Designing an antibody against a bacterial VOC family protein

This site on a bacterial VOC family protein poses a problem of mixed chemistry. Acidic and basic side chains lie among nonpolar ones across helices, strands and loops, so a binder must cover greasy surface without burying charges unpaired.

The target sequence is: MAQFRFCYFTPLYDETVAFYRDGMGFPLIESWDRHADDRGSLFQAASGIIEVIVRPQGPSSHLWDDRPPQGACMVIEVADVDDTHRRCVARKLPVTQPLTNQSWGHRSFCVREPNGLTLYLFSELSRPLA

The starting antibody Fv is: VH: QVQLKQSDAELVKPGASVKISCKASGYKFNFNIAHWVKQKPEQGLDWIGYIQVLFGQIKYNEKFKDKVTLTADKSSSTASMHLNSLTSEDSAVYFCKRQFILLEYWGQGTTLTVSS VL: DILMTQSHKFMSTSVGDRVSITCKASQDIDDLLAWYQQKPGRSPKVLIYSASKRYTGVPDRFTGSGSGTDFTLTISNVQSEDLTDYFCQQDYPDPETFGVGTKLELK

This is the structural model for those sequences.
Amino acid sequence: MAQFRFCYFTPLYDETVAFYRDGMGFPLIESWDRHADDRGSLFQAASGIIEVIVRPQGPSSHLWDDRPPQGACMVIEVADVDDTHRRCVARKLPVTQPLTNQSWGHRSFCVREPNGLTLYLFSELSRPLA
Amino acid sequence: QVQLKQSDAELVKPGASVKISCKASGYKFNFNIAHWVKQKPEQGLDWIGYIQVLFGQIKYNEKFKDKVTLTADKSSSTASMHLNSLTSEDSAVYFCKRQFILLEYWGQGTTLTVSS
Amino acid sequence: DILMTQSHKFMSTSVGDRVSITCKASQDIDDLLAWYQQKPGRSPKVLIYSASKRYTGVPDRFTGSGSGTDFTLTISNVQSEDLTDYFCQQDYPDPETFGVGTKLELK
């Protein structure tokens, strides 16, 4: 099955990698570290991939937008949202929406990653029988 | 190597205000939480609250919400705690603790003595 | 607020012994508990996080166990530098709270 990949550049590479690896516990699929301006990491997030790349420095930096992503939210299903929430809170990740049973059938909460992107983390609530 | 340096010991009079600072060096991560903890000469640690250094969110322990104001300066990697209307009950050692996900670092502590 | 109770304020031991320090939470905190060591005049030093995970650089003679409400820090092969204060801390929910500590003393 083809996989969606969301890729972004960050001036906060080490913090962003730690957020996904150690904060969220997302599996690291692949990484490279050729030198300080050529590093990247791929994380498995449910059925998709989050790719984080060092923001280039020096002459080629003008080729990349230095503004953080805006108006975007990553919606990620997790097996146990209560456990995920407990770990996020203990690690003091910035929770921006509290863990709640939503009217649209999710148990969910939101966290903010170092570049200001929102992750929406959820598990499905049981659906009533029709 | 990460180091946290807190401001020097303070001797102040009742009714005054004081600002205790906590500066990180050895790395420049701003995606962290700066906690503050109070320890009186006997045992017992009281959690005062935290500030998220990068985003500025603050959480206070209710016991301290009227005594303490927390601030952070991303550019200098400094977290600060302002204590107002000091009394002898505020005499203690105050620690900052920086939490970066699963990592934590403690400052050396700042002794505050409130004496007439 | 969650009350963290360490039933023994003082414990006597000898170098080379095995000692266990206990901590009880007033409600279920899952595994969200840390153990700290503090020497006189020094800042606290984390030994264990998530109830059982040893912090980087902590000797393997320190082990943590438990979940829910009952937690234990075990020190095997006690060293002279281990004769100091130990306390637990829960870090969820807020406010974070600490045990009053247990002091290990030479028997």

Numbering runs sequentially along each chain, not by an antibody convention. All structures and binding outcomes here are computed predictions, not measurements. Each variant is compared with the reference, the best design up to that point.

Would the heavy-chain L102P variant be preferred over the reference for engaging the target? No, the reference is predicted to bind far better. The leucine, in CDR-H3, rests against target R91, and with proline the antibody has no reliable placement on the target. Proline shortens the side chain's reach and restricts the backbone, and either change may be responsible.

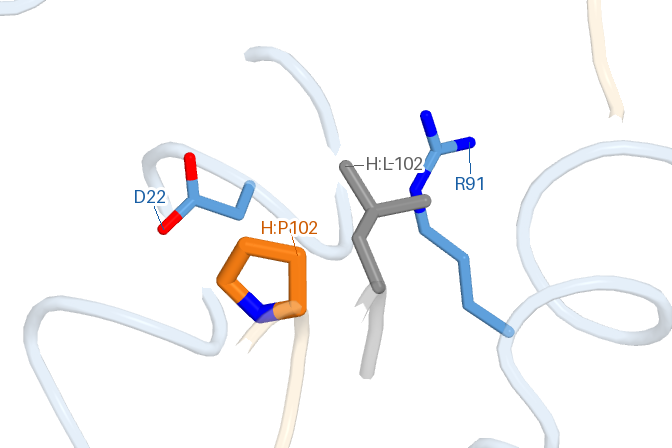
Heavy-chain L102P is shown near target D22 and R91, with the old side chain gray, the new one orange and target residues blue. The close-ups each come from a single predicted structure, whose polar contacts are dashed; some don't hold up in repeat predictions, and the text doesn't count them.

How does heavy-chain I33T rate as a modification? Beneficial, most likely, and the variant becomes the reference. This CDR-H1 position touches target K92 both before and after the swap. Threonine keeps isoleucine's branching but is smaller and more polar, which may suit a neighboring lysine. Elsewhere, heavy-chain Q52 gains a hydrogen bond to the backbone of target K92, and heavy-chain I101 reaches target L93. Some packing is lost, including that of heavy-chain H35 against target K92.

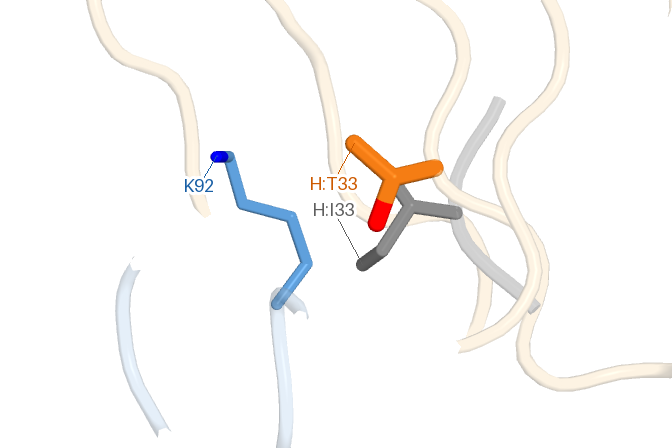
Heavy-chain I33T is shown beside target K92.

Does heavy-chain T33H sacrifice binding strength? Yes, predicted strength falls sharply. Threonine sits against target K92, whereas the histidine variant finds no convincing bound arrangement. Since both isoleucine and threonine fit here, the broad imidazole ring may be the wrong shape for the space beside the lysine.

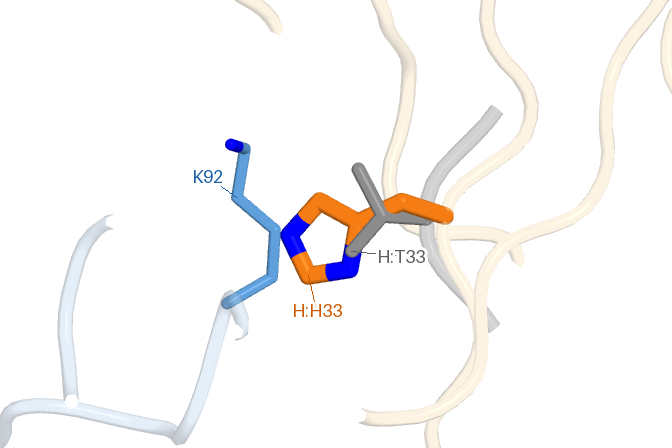
Heavy-chain T33H is shown beside target K92.

Is heavy-chain F55L + F100D harmful or helpful? Very harmful, apparently. In the reference, F55 in CDR-H2 lies against target P94 and R112, while F100 in CDR-H3 covers target E15 and A18. The variant cannot be placed with confidence. Aspartate could repel target E15, and leucine gives up a flat aromatic face, but the damage cannot be assigned to either swap alone.

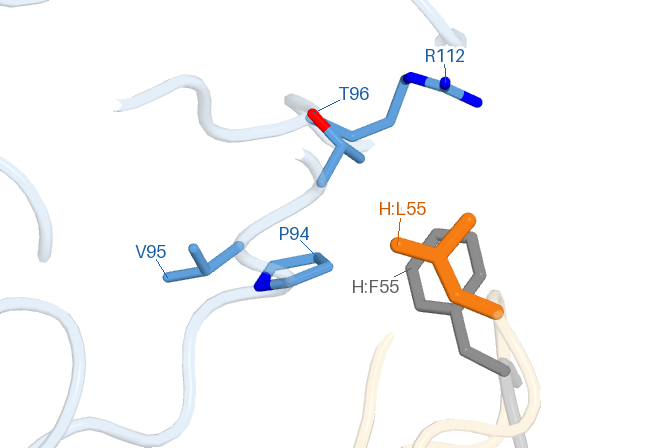
Heavy-chain F55L is shown with target P94, V95, T96 and R112.

Would heavy-chain L102A make the binder better? Probably not; it looks far worse. In the current reference the leucine meets target D22 and R91, while alanine keeps no consistent contact. The hydrogen bond from heavy-chain Q52 to the target K92 backbone also disappears. With both alanine and proline faring badly, leucine's reach seems to matter.

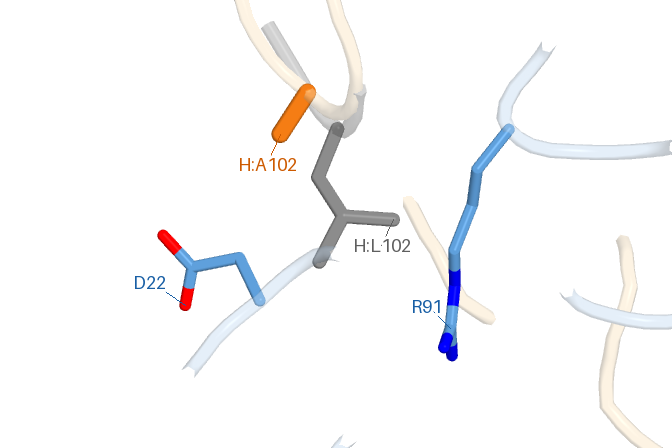
Heavy-chain L102A is shown near target D22 and R91.

Would a variant with heavy-chain Y50P + light-chain L32S be preferred over the reference? No, the reference is expected to bind better. The tyrosine in CDR-H2 lies against target K92, a contact that proline does not maintain. The leucine in CDR-L1 packs against target R86 and R87, whereas serine only grazes R86. Both swaps remove surface that can cover the hydrocarbon stems of basic side chains, so either could explain the decline.

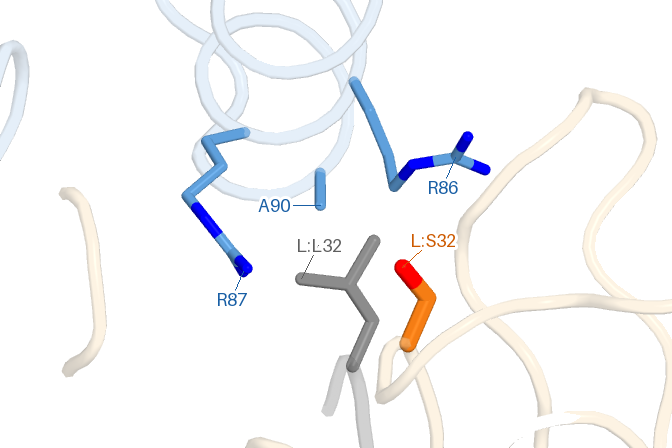
Light-chain L32S is shown with target R86, R87 and A90.

How does light-chain D30N + E96D rate as a change to binding? Beneficial, according to the prediction, and both swaps join heavy-chain I33T in the reference. D30 in CDR-L1 forms a salt bridge with target R86 but also lies near the negative charge of target D83. Neutral asparagine instead hydrogen-bonds to target R87. In CDR-L3, the shorter D96 keeps the salt bridge that glutamate makes with target K92.

Across the interface, heavy-chain N30 and F31 gain backbone hydrogen bonds to target E15, though heavy-chain Q52 loses its bond to target K92. Relief of charge repulsion is a plausible cause of the improvement, as is a better-fitting salt bridge, and this variant does not separate them.

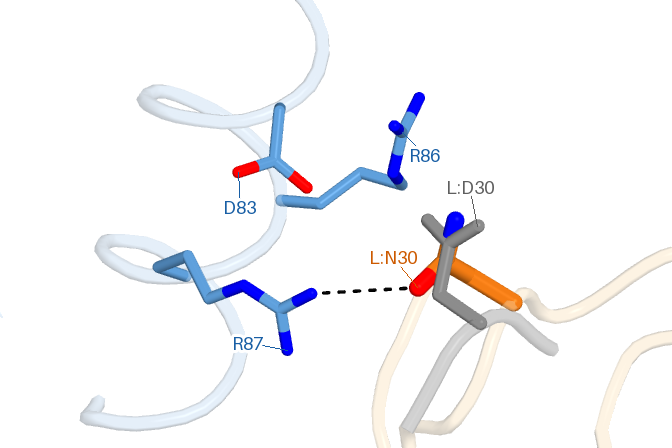
Light-chain D30N is shown with target D83, R86 and R87.

Does light-chain Y92G sacrifice binding strength? Yes, much of the predicted strength is lost. This CDR-L3 tyrosine hydrogen-bonds to target H85 and nestles against H85, R86 and V89. With glycine, no dependable complex emerges. Losing the side chain probably accounts for this, although a more flexible loop could contribute.

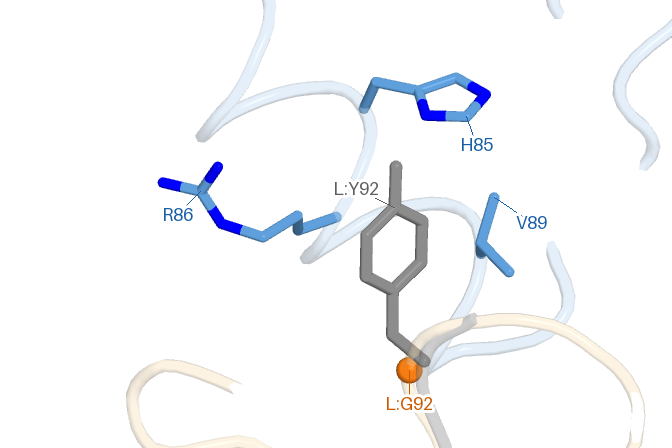
Light-chain Y92G, overlaid on the reference's pose, is shown with target H85, R86 and V89.

Is heavy-chain F29W + F55W harmful or helpful? Harmful, apparently. In CDR-H1, F29 touches target D14 and E15, while tryptophan retains only E15. At heavy-chain position 55, tryptophan keeps target P94, R112 and G116 but trades E113 and P114 for N115. The larger rings seem to fit these surfaces less well, though the share due to each is unknown.

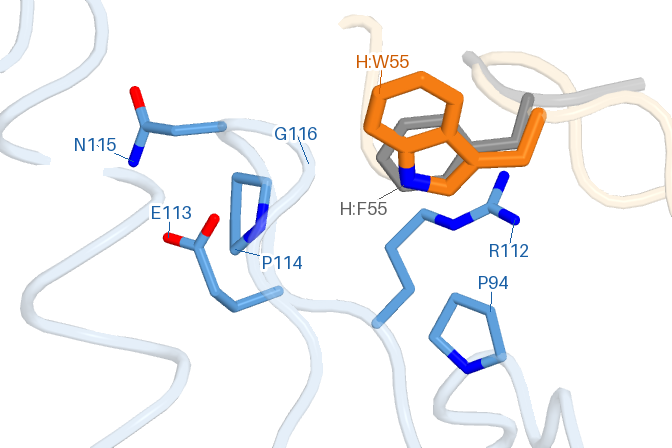
Heavy-chain F55W is shown with target P94, R112, E113, P114, N115 and G116.

Would heavy-chain Q57W + light-chain D96W make the binder better? Probably not; it looks much worse. The glutamine in CDR-H2 touches target P94 and hydrogen-bonds to the backbone of target V95, while the aspartate pairs with target K92. The variant's position on the target is too uncertain to read contacts from. Tryptophan cannot supply the lost charge and may crowd either site, so neither swap can be singled out.

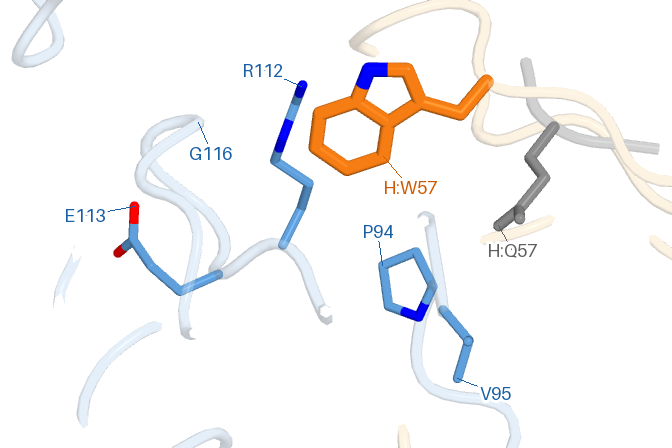
Heavy-chain Q57W is shown with target P94, V95, R112, E113 and G116.

Would the heavy-chain F31K variant be preferred for engaging the target? No, the reference binds far better in the prediction. This CDR-H1 phenylalanine settles among target E15, F19, L93, P94 and P114, and its backbone hydrogen-bonds to E15. Lysine merely brushes target L12. A charged tip is probably a poor match for this largely nonpolar patch, even with a glutamate nearby.

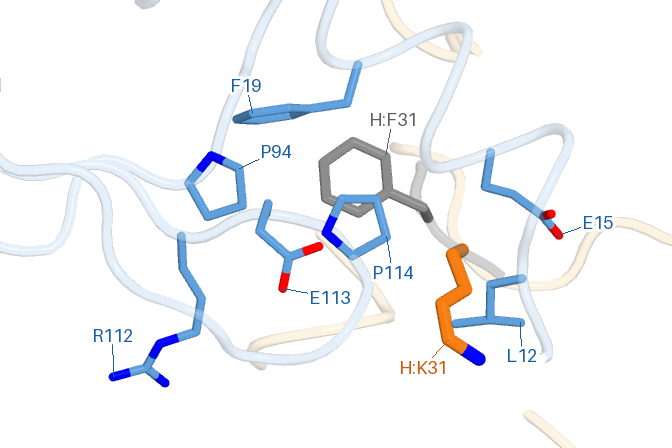
Heavy-chain F31K is shown among target residues including L12, E15, F19, P94 and P114.

How does heavy-chain I101G rate as a modification? Very harmful, most likely. The CDR-H3 isoleucine presses against target A18, D22 and R91, bridging helices, whereas glycine only skims D22, G23 and R91. A new salt bridge between light-chain D94 and target K92 does not rescue the variant. The likely problem is the space left unfilled, perhaps along with a looser loop.

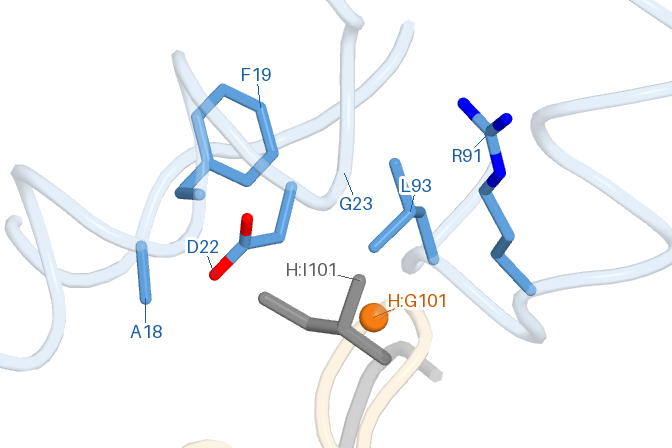
Heavy-chain I101G is shown with target A18, F19, D22, G23, R91 and L93.

Does light-chain D91N sacrifice binding strength? No, predicted strength is roughly preserved, and the reference stays as it is. Either residue at this CDR-L3 position touches target A90, and asparagine adds a hydrogen bond from its backbone to target K92. Meanwhile, heavy-chain F29 loses contact with target D14 and E15, and heavy-chain N30 loses its bond to E15. These changes may offset one another, and the negative charge here appears dispensable.

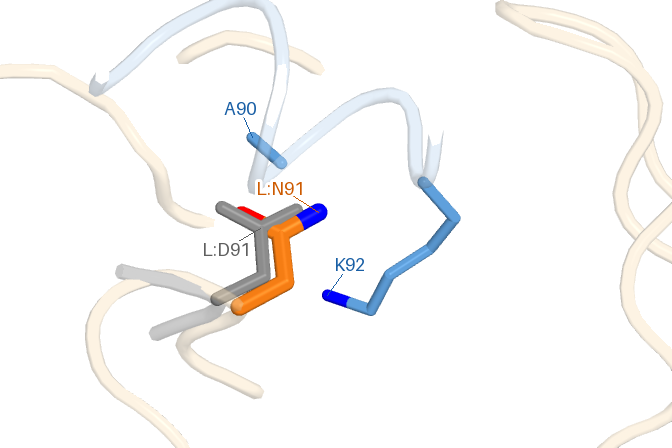
Light-chain D91N is shown beside target A90 and K92.

Is light-chain Y92S harmful or helpful? Strongly harmful, apparently. Serine hydrogen-bonds to the backbone of target R86 and touches A90, but gives up tyrosine's bond to target H85 and its packing across H85, R86 and V89. Taken with the glycine variant, this suggests that the position needs the ring's reach and surface, which a small hydroxyl side chain cannot provide.

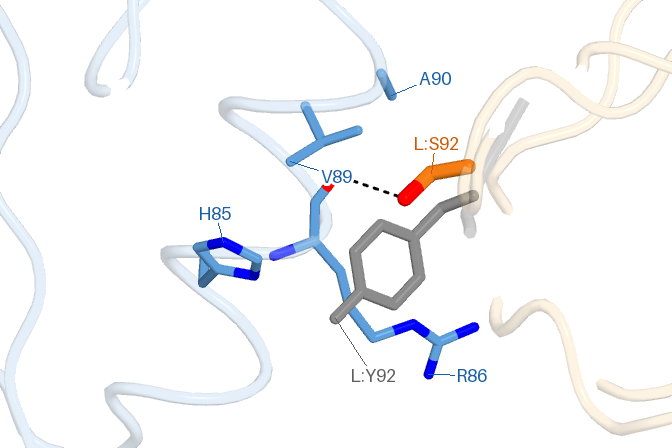
Light-chain Y92S is shown with target H85, R86, V89 and A90.

The best design overall carries heavy-chain I33T and light-chain D30N + E96D. It is predicted to bind far better than the starting antibody, with a confidently modelled interface.

Its sequence is: VH: QVQLKQSDAELVKPGASVKISCKASGYKFNFNTAHWVKQKPEQGLDWIGYIQVLFGQIKYNEKFKDKVTLTADKSSSTASMHLNSLTSEDSAVYFCKRQFILLEYWGQGTTLTVSS VL: DILMTQSHKFMSTSVGDRVSITCKASQDINDLLAWYQQKPGRSPKVLIYSASKRYTGVPDRFTGSGSGTDFTLTISNVQSEDLTDYFCQQDYPDPDTFGVGTKLELK

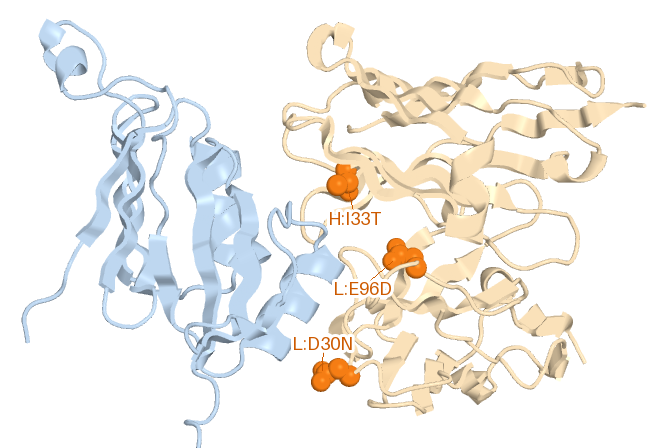
The final complex is shown with the target pale blue, the binder pale orange and the side chains that differ from the start as orange spheres.

Against this target, the predictions favor an interface carried by aromatic and aliphatic side chains. Heavy-chain F31 covers the nonpolar patch around target F19, L93 and P94, heavy-chain I101 and L102 fill the space by target D22 and R91, and light-chain Y92 spans target H85 to V89. Keeping heavy-chain F29, Y50, F55, Q57 and F100 and light-chain L32 also looks prudent, though that evidence comes only from paired swaps.

Around target K92, the predictions favor a compact, polar threonine at heavy-chain position 33. They also favor a short acid at light-chain position 96 together with a neutral hydrogen-bonding residue at light-chain position 30, near target D83 and R87. They disfavor trimming the main packing residues, putting a charge on the nonpolar patch and adding bulky rings where smaller side chains already fit.